User: What does this antibody Fv look like on its target, a lipocalin-like domain-containing protein from Bacteroidota?
Target: MKKVLFLLIVTLASCSPATDKSSLEIEGTWKLFEATLEENGVKTVTKYDQNTSFIKIINKSHFAFLLHDLSNGKDSTAVYSSGGGTYELVGNKYTENLEYCTDRQWEGNDFHFTLEIINDTLIQSGVEIVEEAGVNRMNTEKYIKVN
Starting design: VH: EVQLQQSGPELVQPGASVKISCKTSGYTSYLNRRHWVKQSHGKSLEWIGGINPGTIYISYKQSFKDKATLTVDKSSSTAYMELNSLTSEDSAVYYCATNNFYYWGQGTLVTVSA VL: DILLTQSPAILSVSPGERVSFSCRASQSVQEVLHWFQQRINGSPRLLIEYADILASGIPSRFSGSGSGTDFTLTINSVESEDIADYYCQQSFMNTRTFGSGTKLEIK

Predicted starting complex, target first:
């Protein structure tokens, strides 16, 4: 005769051993292939494939990004943007201290993201607020490593 | 080891100005911003502002924009804060800290005498 | 500016007791909230980054939790060297804000 034992659900112990904070490797050159912006309940997905190129370069202390159109700046869809600054990485919490930007109203702002690496894809997500520019949005960006 | 060494105590008269230094030694060049924090006797910590030594970008708490002036000397890794038009309400300990607040100076006591 | 309200203003506990400190933000700071310890005559010392990440060299009896507007610092078993003032700080916005502080006393 088998008794069905109801397991007492012991809440998962929140006591974890100290984790190595240096395990997430983000240095390198990354190519953005998808961004999802969510602002005022409106969700916009942008694919970075045929018309624009966006790379992010991360070294030990700084990040930089470069964006341009793939029409040599010669038509009505021409775009160029770049920026950079220092960053901090604590666990998976990634903070960009944006100090250089072609959109000068963004300079001096800090942006806070959570990072994940899943199957060689770097996923960066967080809220971006730039009060002077009226920006308050959730941004999720997906990157593939170029090198 | 990273260390932030501040200038010594200041006794000043009302209406004067004072300039406090904060010299960084060790591996702090990549930490960039230096922050300044006020603590009046028996009171909480109050952020004053921060300065990036690389770009000289400066942010201030609004109430300190006309009180404090932040500068840096990148070649000596020294940050400065000048306080103007001193009153007794400016009597406090002033700290400098790195961008992540992981490293703090020892504090500089400013006393504004009547 | 984002206001951080800490409660209670004073905590009195016996050695070995568990103690919790509360910090409430006037608007969401997500997880971008940090905790500091300041012993008498000392400089502030970082304890917790980003709500729940223990700073380097901090004893494991310290922990943090919360997100959005409500945050908690916990000392699992208080020791005599933990007598200090404790502050939360947000860095979500460009301007930083410190909380009002909680004083820990040991009976």
């Amino acid at each position: 005769m088998k008794k069905v034992l109801f397991l007492l659900i012991v809440t998962l112990a929140s006591c974890s051993p100290a984790t190595d904070k240096s395990s997430l490797e983000i240095e390198g050159t990354w190519k953005l292939f998808e961004a999802t912006l969510e602002e005022n309940g409106v969700k916009t997905v942008t694919k970075y494939d045929q018309n624009t190129s966006f790379i992010k370069i991360i070294n030990k202390s700084h990040f930089a990004f470069l964006l341009h159109d793939l029409s040599n700046g010669k038509d009505s869809t021409a775009v160029y943007s770049s920026g950079g600054g220092t960053y901090e990485l604590v666990g998976n919490k990634y903070t960009e201290n944006l100090e250089y930007c072609t959109d000068r109203q963004w300079e001096g702002n800090d942006f806070h993201f959570t990072l994940e690496i899943i199957n060689d894809t770097l996923i960066q997500s967080g809220v971006e607020i730039v009060e002077e520019a009226g920006v308050n949005r959730m941004n999720t960006e997906k990157y593939i490593k170029v090198n | 080891e990273v260390q932030l060494q501040q200038s010594g105590p200041e006794l000043v008269q009302p209406g004067a100005s004072v300039k406090i230094s904060c010299k960084t030694s060790g591996y702090t060049s990549y930490l960039n911003r230096r922050h300044w924090v006020k603590q009046s006797h028996g009171k909480s910590l109050e952020w004053i502002g921060g300065i990036n030594p690389g770009t000289i970008y400066i942010s201030y708490k609004q109430s300190f924009k006309d009180k404090a002036t932040l500068t840096v000397d990148k070649s000596s890794s020294t940050a400065y804060m000048e306080l103007n038009s001193l009153t007794s309400e400016d009597s406090a300990v002033y700290y400098c800290a790195t961008n992540n607040f992981y490293y703090w100076g020892q504090g500089t006591l400013v006393t504004v005498s009547a | 500016d984002i206001l951080l309200t800490q409660s209670p203003a004073i905590l009195s506990v016996s050695p070995g007791e568990r103690v919790s400190f509360s910090c409430r933000a006037s608007q969401s700071v997500q997880e971008v909230l940090h905790w500091f310890q300041q012993r008498i005559n000392g400089s502030p010392r970082l304890l917790i980054e980003y709500a729940d990440i223990l700073a380097s060299g901090i004893p494991s009896r310290f922990s943090g939790s919360g997100s959005g507007t409500d945050f908690t610092l916990t000392i699992n078993s208080v020791e005599s060297e933990d007598i200090a003032d404790y502050y939360c700080q947000q860095s979500f916005m460009n301007t930083r804000t410190f909380g009002s502080g909680t004083k820990l006393e040991i009976k």

Advisor: It lies mainly across the target's strands. Numbering runs sequentially along each chain, and binder residues are labelled heavy or light. Heavy R33 and light R96 form salt bridges with target D110, while light E31 pairs with target K93. Light Y50 rests on target V90 and K93, and CDR-L3 reaches target N109, H112, I129 and E131.

All structures and outcomes here are predictions, with no binding measurements behind them.

User: What happens with light V32N + light M93W?

Advisor: The modelled interface deteriorates sharply. Light V32 sat against target H112, and light M93 against I129 and E131. A polar amide and a bulky ring may fit these spots poorly, but the candidate has no reliable pose to show which matters.

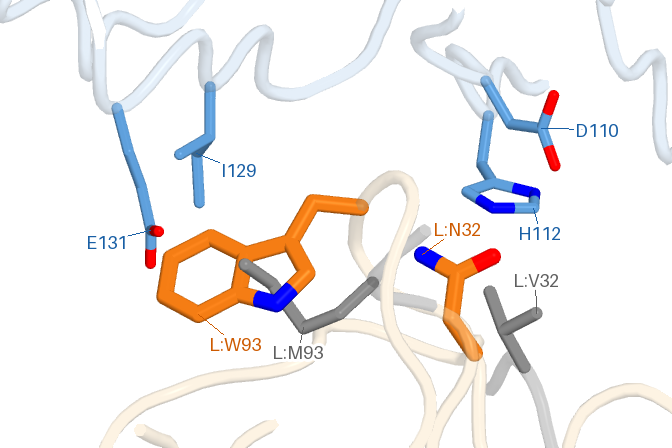
Light V32N + light M93W near target H112, I129 and E131, with old side chains gray, new ones orange and target residues blue. The close-ups each come from a single predicted structure, whose polar contacts are dashed; the text counts only contacts that most of the models share.

User: And heavy N99F + light F92H?

Advisor: The modelled interface deteriorates badly, leaving the pose uncertain. Phenylalanine cannot keep heavy N99's hydrogen bond to target E88, and histidine is more polar than light F92, which lay against target H112 and I129. Either mutation could be responsible.

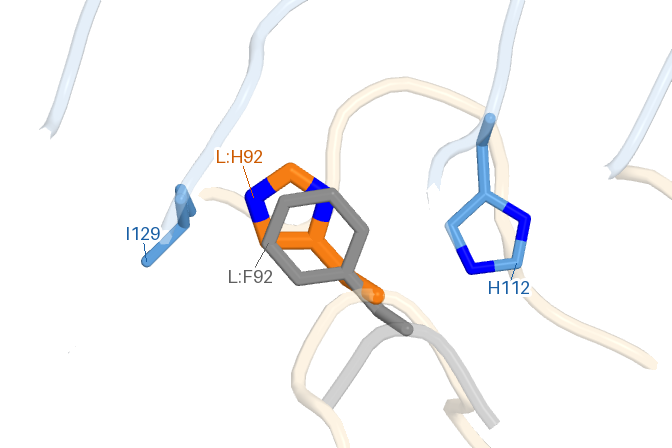
Light F92H with target H112 and I129.

User: How about heavy R33N + light S56G?

Advisor: The modelled interface deteriorates greatly. Short, neutral asparagine gives up heavy R33's salt bridge to target D110, and light N94 loses its hold on target G108 and N109. Light G56 merely grazes target K21.

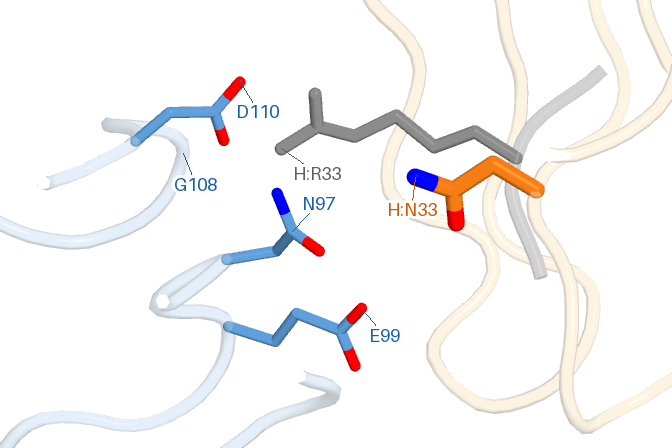
Heavy R33N with target N97, E99, G108 and D110.

User: What about heavy R33N + light L54R?

Advisor: Here too the modelled interface deteriorates steeply. The bridge from heavy R33 disappears, as does the backbone hydrogen bond from light L54 to target K21, and light N94 again loses hydrogen bonds. The shared mutation suggests that this acidic patch favors a long, positive side chain, though neither candidate isolates it.

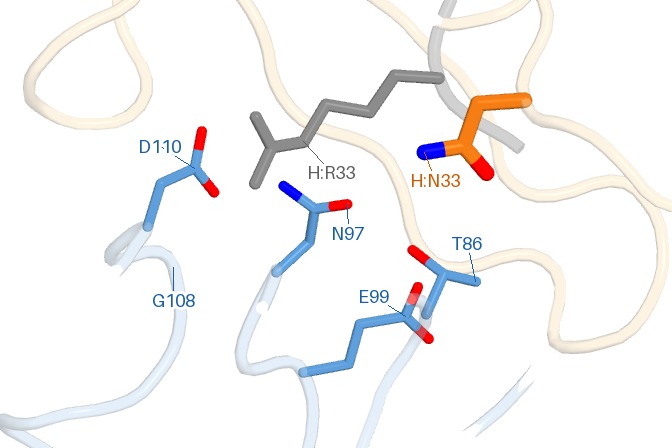
Heavy R33N with target T86, E99 and D110.

User: What does heavy Y30V + light L54Y do?

Advisor: The modelled interface holds about level, so the template, the best design so far, stays. Heavy Y30 only brushed target S61, and neither new residue makes a lasting contact. Light L54's bond to target K21 therefore looks dispensable.

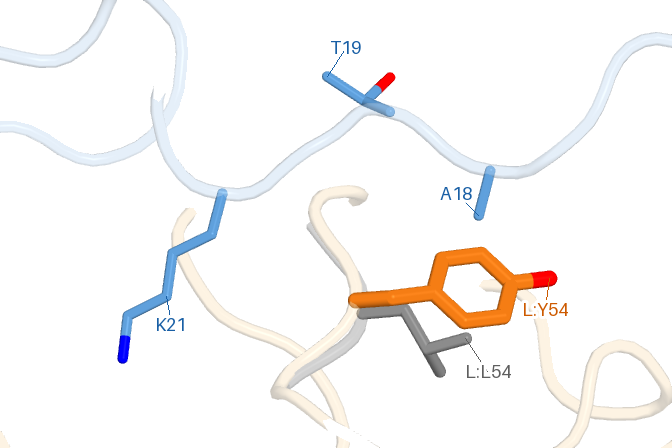
Light L54Y with target A18, T19 and K21.

User: And heavy T55F + light I53D?

Advisor: The modelled interface deteriorates severely, and no dependable pose emerges. Heavy T55 nestled against target E99 and Y100, where a large ring might not fit. Aspartate replaces light I53's nonpolar contact with target V90 by a charge, which may also be costly.

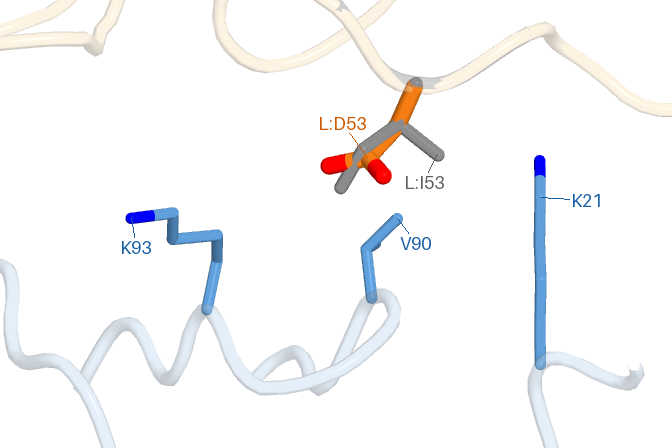
Light I53D with target K21, V90 and K93, the candidate overlaid on the template's pose.

User: How does heavy T55N + heavy Y102R fare?

Advisor: The modelled interface improves, and this becomes the template. Heavy N55 gives up the threonine's contacts, while heavy R102 in CDR-H3 just reaches target V90. Elsewhere, heavy R33 gains a hydrogen bond to the target G108 backbone and light E31 settles against target K93, but heavy N99 and light F92 lose hydrogen bonds. The mutated residues' own contacts do not explain the gain.

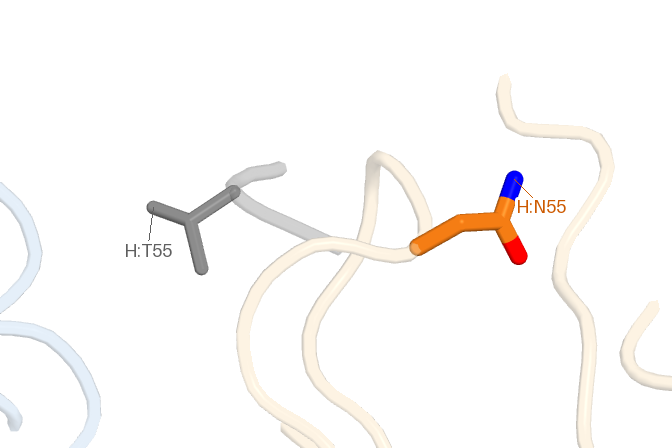
Heavy T55N, with the earlier binder overlaid on the new pose and no target residue near enough to draw.

User: What about heavy S29F + light R96K?

Advisor: The modelled interface is essentially unchanged, and the template stays. Lysine keeps light R96's salt bridge to target D110, suggesting that either positive side chain serves. Heavy F29 loses only a faint touch on target T86, and heavy N99 regains its bond to target E88.

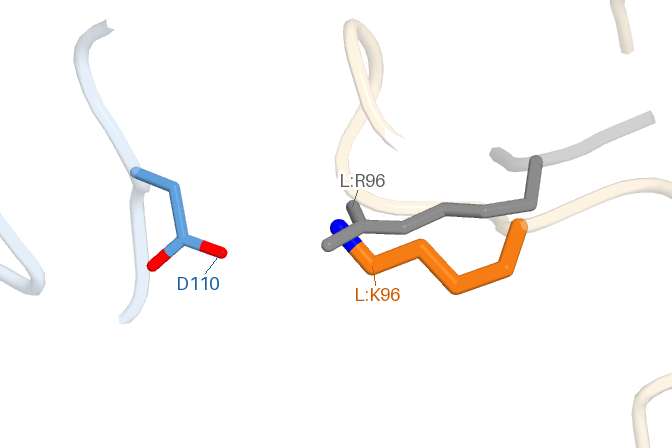
Light R96K with target D110.

User: And heavy S29Q + light T95R?

Advisor: With these the modelled interface improves, and both mutations enter the template. Light T95 had no stable contact, whereas the longer, positive arginine forms a salt bridge with E131 on a target helix. Heavy Q29 sits clear of the target, so that bridge is the likelier cause, although the mutations come together.

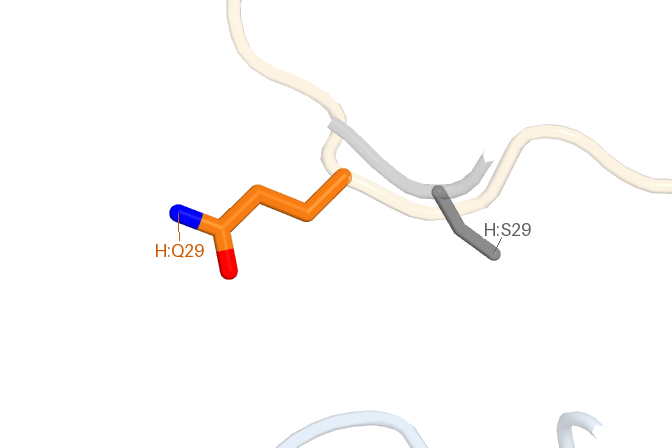
Heavy S29Q, with the earlier binder superposed on the new pose and no target residue within drawing range.

User: What comes of light Y50G + light I53E?

Advisor: The modelled interface deteriorates markedly. Light Y50 in CDR-L2 covered target V90 and K93 and hydrogen-bonded to T95, while glycine scarcely reaches K93. Light E53 still touches V90, and both it and light D52 gain salt bridges to K93. The new charge pairs apparently cannot replace the ring.

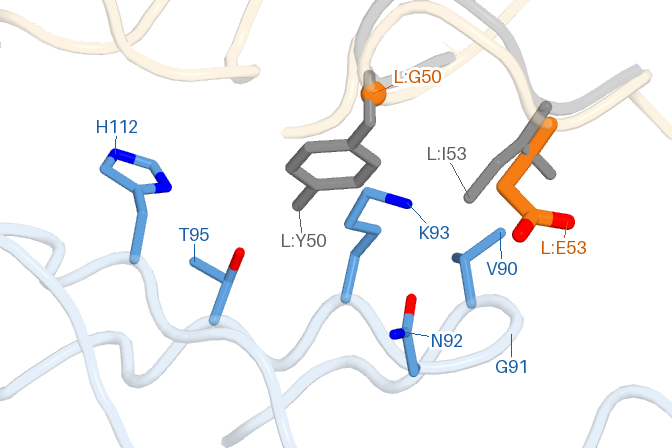
Light Y50G + light I53E with target V90, K93 and T95.

User: How about heavy R33K + heavy N52S?

Advisor: The modelled interface stays about the same, so neither is kept. Heavy K33 preserves the hydrogen bond to the target G108 backbone and bridges to D110, consistent with a preference for positive charge here. Heavy S52 sheds only marginal contacts, while heavy Y57 loses its grip on target E107.

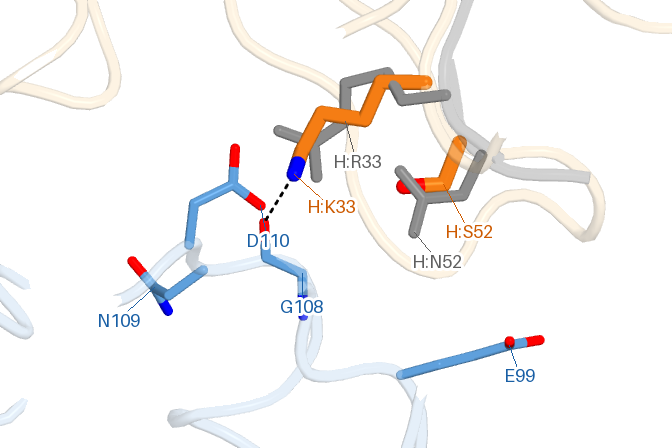
Heavy R33K + heavy N52S with target E99, G108 and D110.

User: And light Y50S + light S91V?

Advisor: The modelled interface deteriorates by a wide margin. Light S50 touches target K93 but no longer engages V90 or T95, so a hydroxyl without the ring seems insufficient. Light V91 retains the backbone hydrogen bond to target H112, though its extra bulk could contribute.

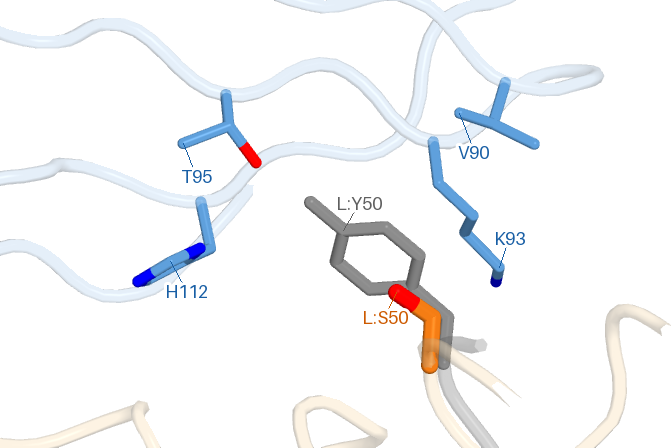
Light Y50S with target V90, K93 and T95.

User: What does heavy Y57P + heavy N100S do?

Advisor: The modelled interface deteriorates. Heavy Y57 in CDR-H2 hydrogen-bonded to target E107 and lay against E107 and G108; proline does neither and may distort the loop. Heavy N100 only skimmed target E88, making the tyrosine the more probable loss.

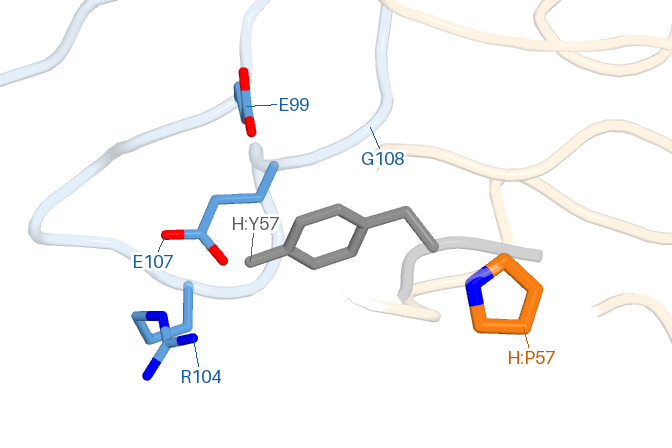
Heavy Y57P with target E107 and G108.

User: And heavy R102Y + light E49D?

Advisor: Against the template, the modelled interface deteriorates. Shortening framework residue light E49 weakens its contact with target V90, which heavy position 102 only grazes as either residue. Since heavy R102Y also undoes part of an earlier gain, the cause remains open.

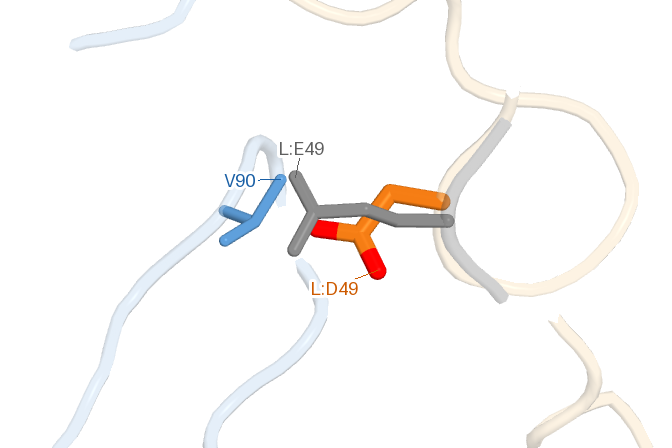
Light E49D with target V90.

User: Which design comes out best?

Advisor: The one carrying heavy S29Q + heavy T55N + heavy Y102R + light T95R. Its modelled interface improves on the start and is confidently predicted.
Final design: VH: EVQLQQSGPELVQPGASVKISCKTSGYTQYLNRRHWVKQSHGKSLEWIGGINPGNIYISYKQSFKDKATLTVDKSSSTAYMELNSLTSEDSAVYYCATNNFRYWGQGTLVTVSA VL: DILLTQSPAILSVSPGERVSFSCRASQSVQEVLHWFQQRINGSPRLLIEYADILASGIPSRFSGSGSGTDFTLTINSVESEDIADYYCQQSFMNRRTFGSGTKLEIK

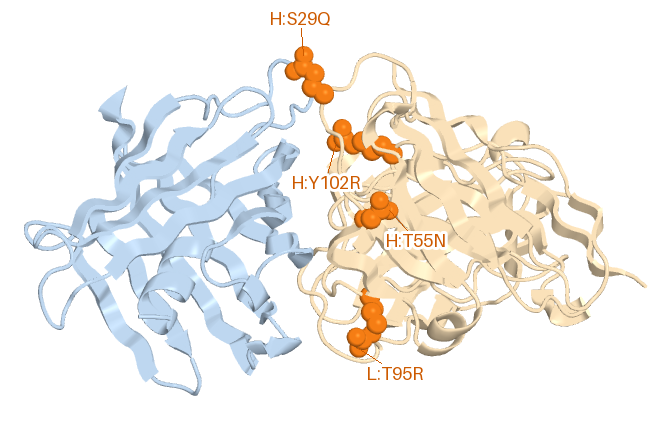
The final complex, with the target pale blue, the binder pale orange and side chains that differ from the start as orange spheres.

User: What does this target want from a binder?

Advisor: The predictions favor long, positive side chains at heavy 33 and light 96, near target G108 and D110, and arginine at light 95 facing target E131. They favor tyrosine at light 50 over target V90, K93 and T95, and probably at heavy 57 beside target E107. Light E31 pairs with target K93, light N94 bonds to N109, and nonpolar light V32, I53, F92 and M93 cover target H112, V90 and I129.

Avoid shrinking light Y50 or neutralizing heavy R33, and be wary of polar or bulky replacements at the nonpolar contacts. These are inferences, since every candidate pairs its mutations.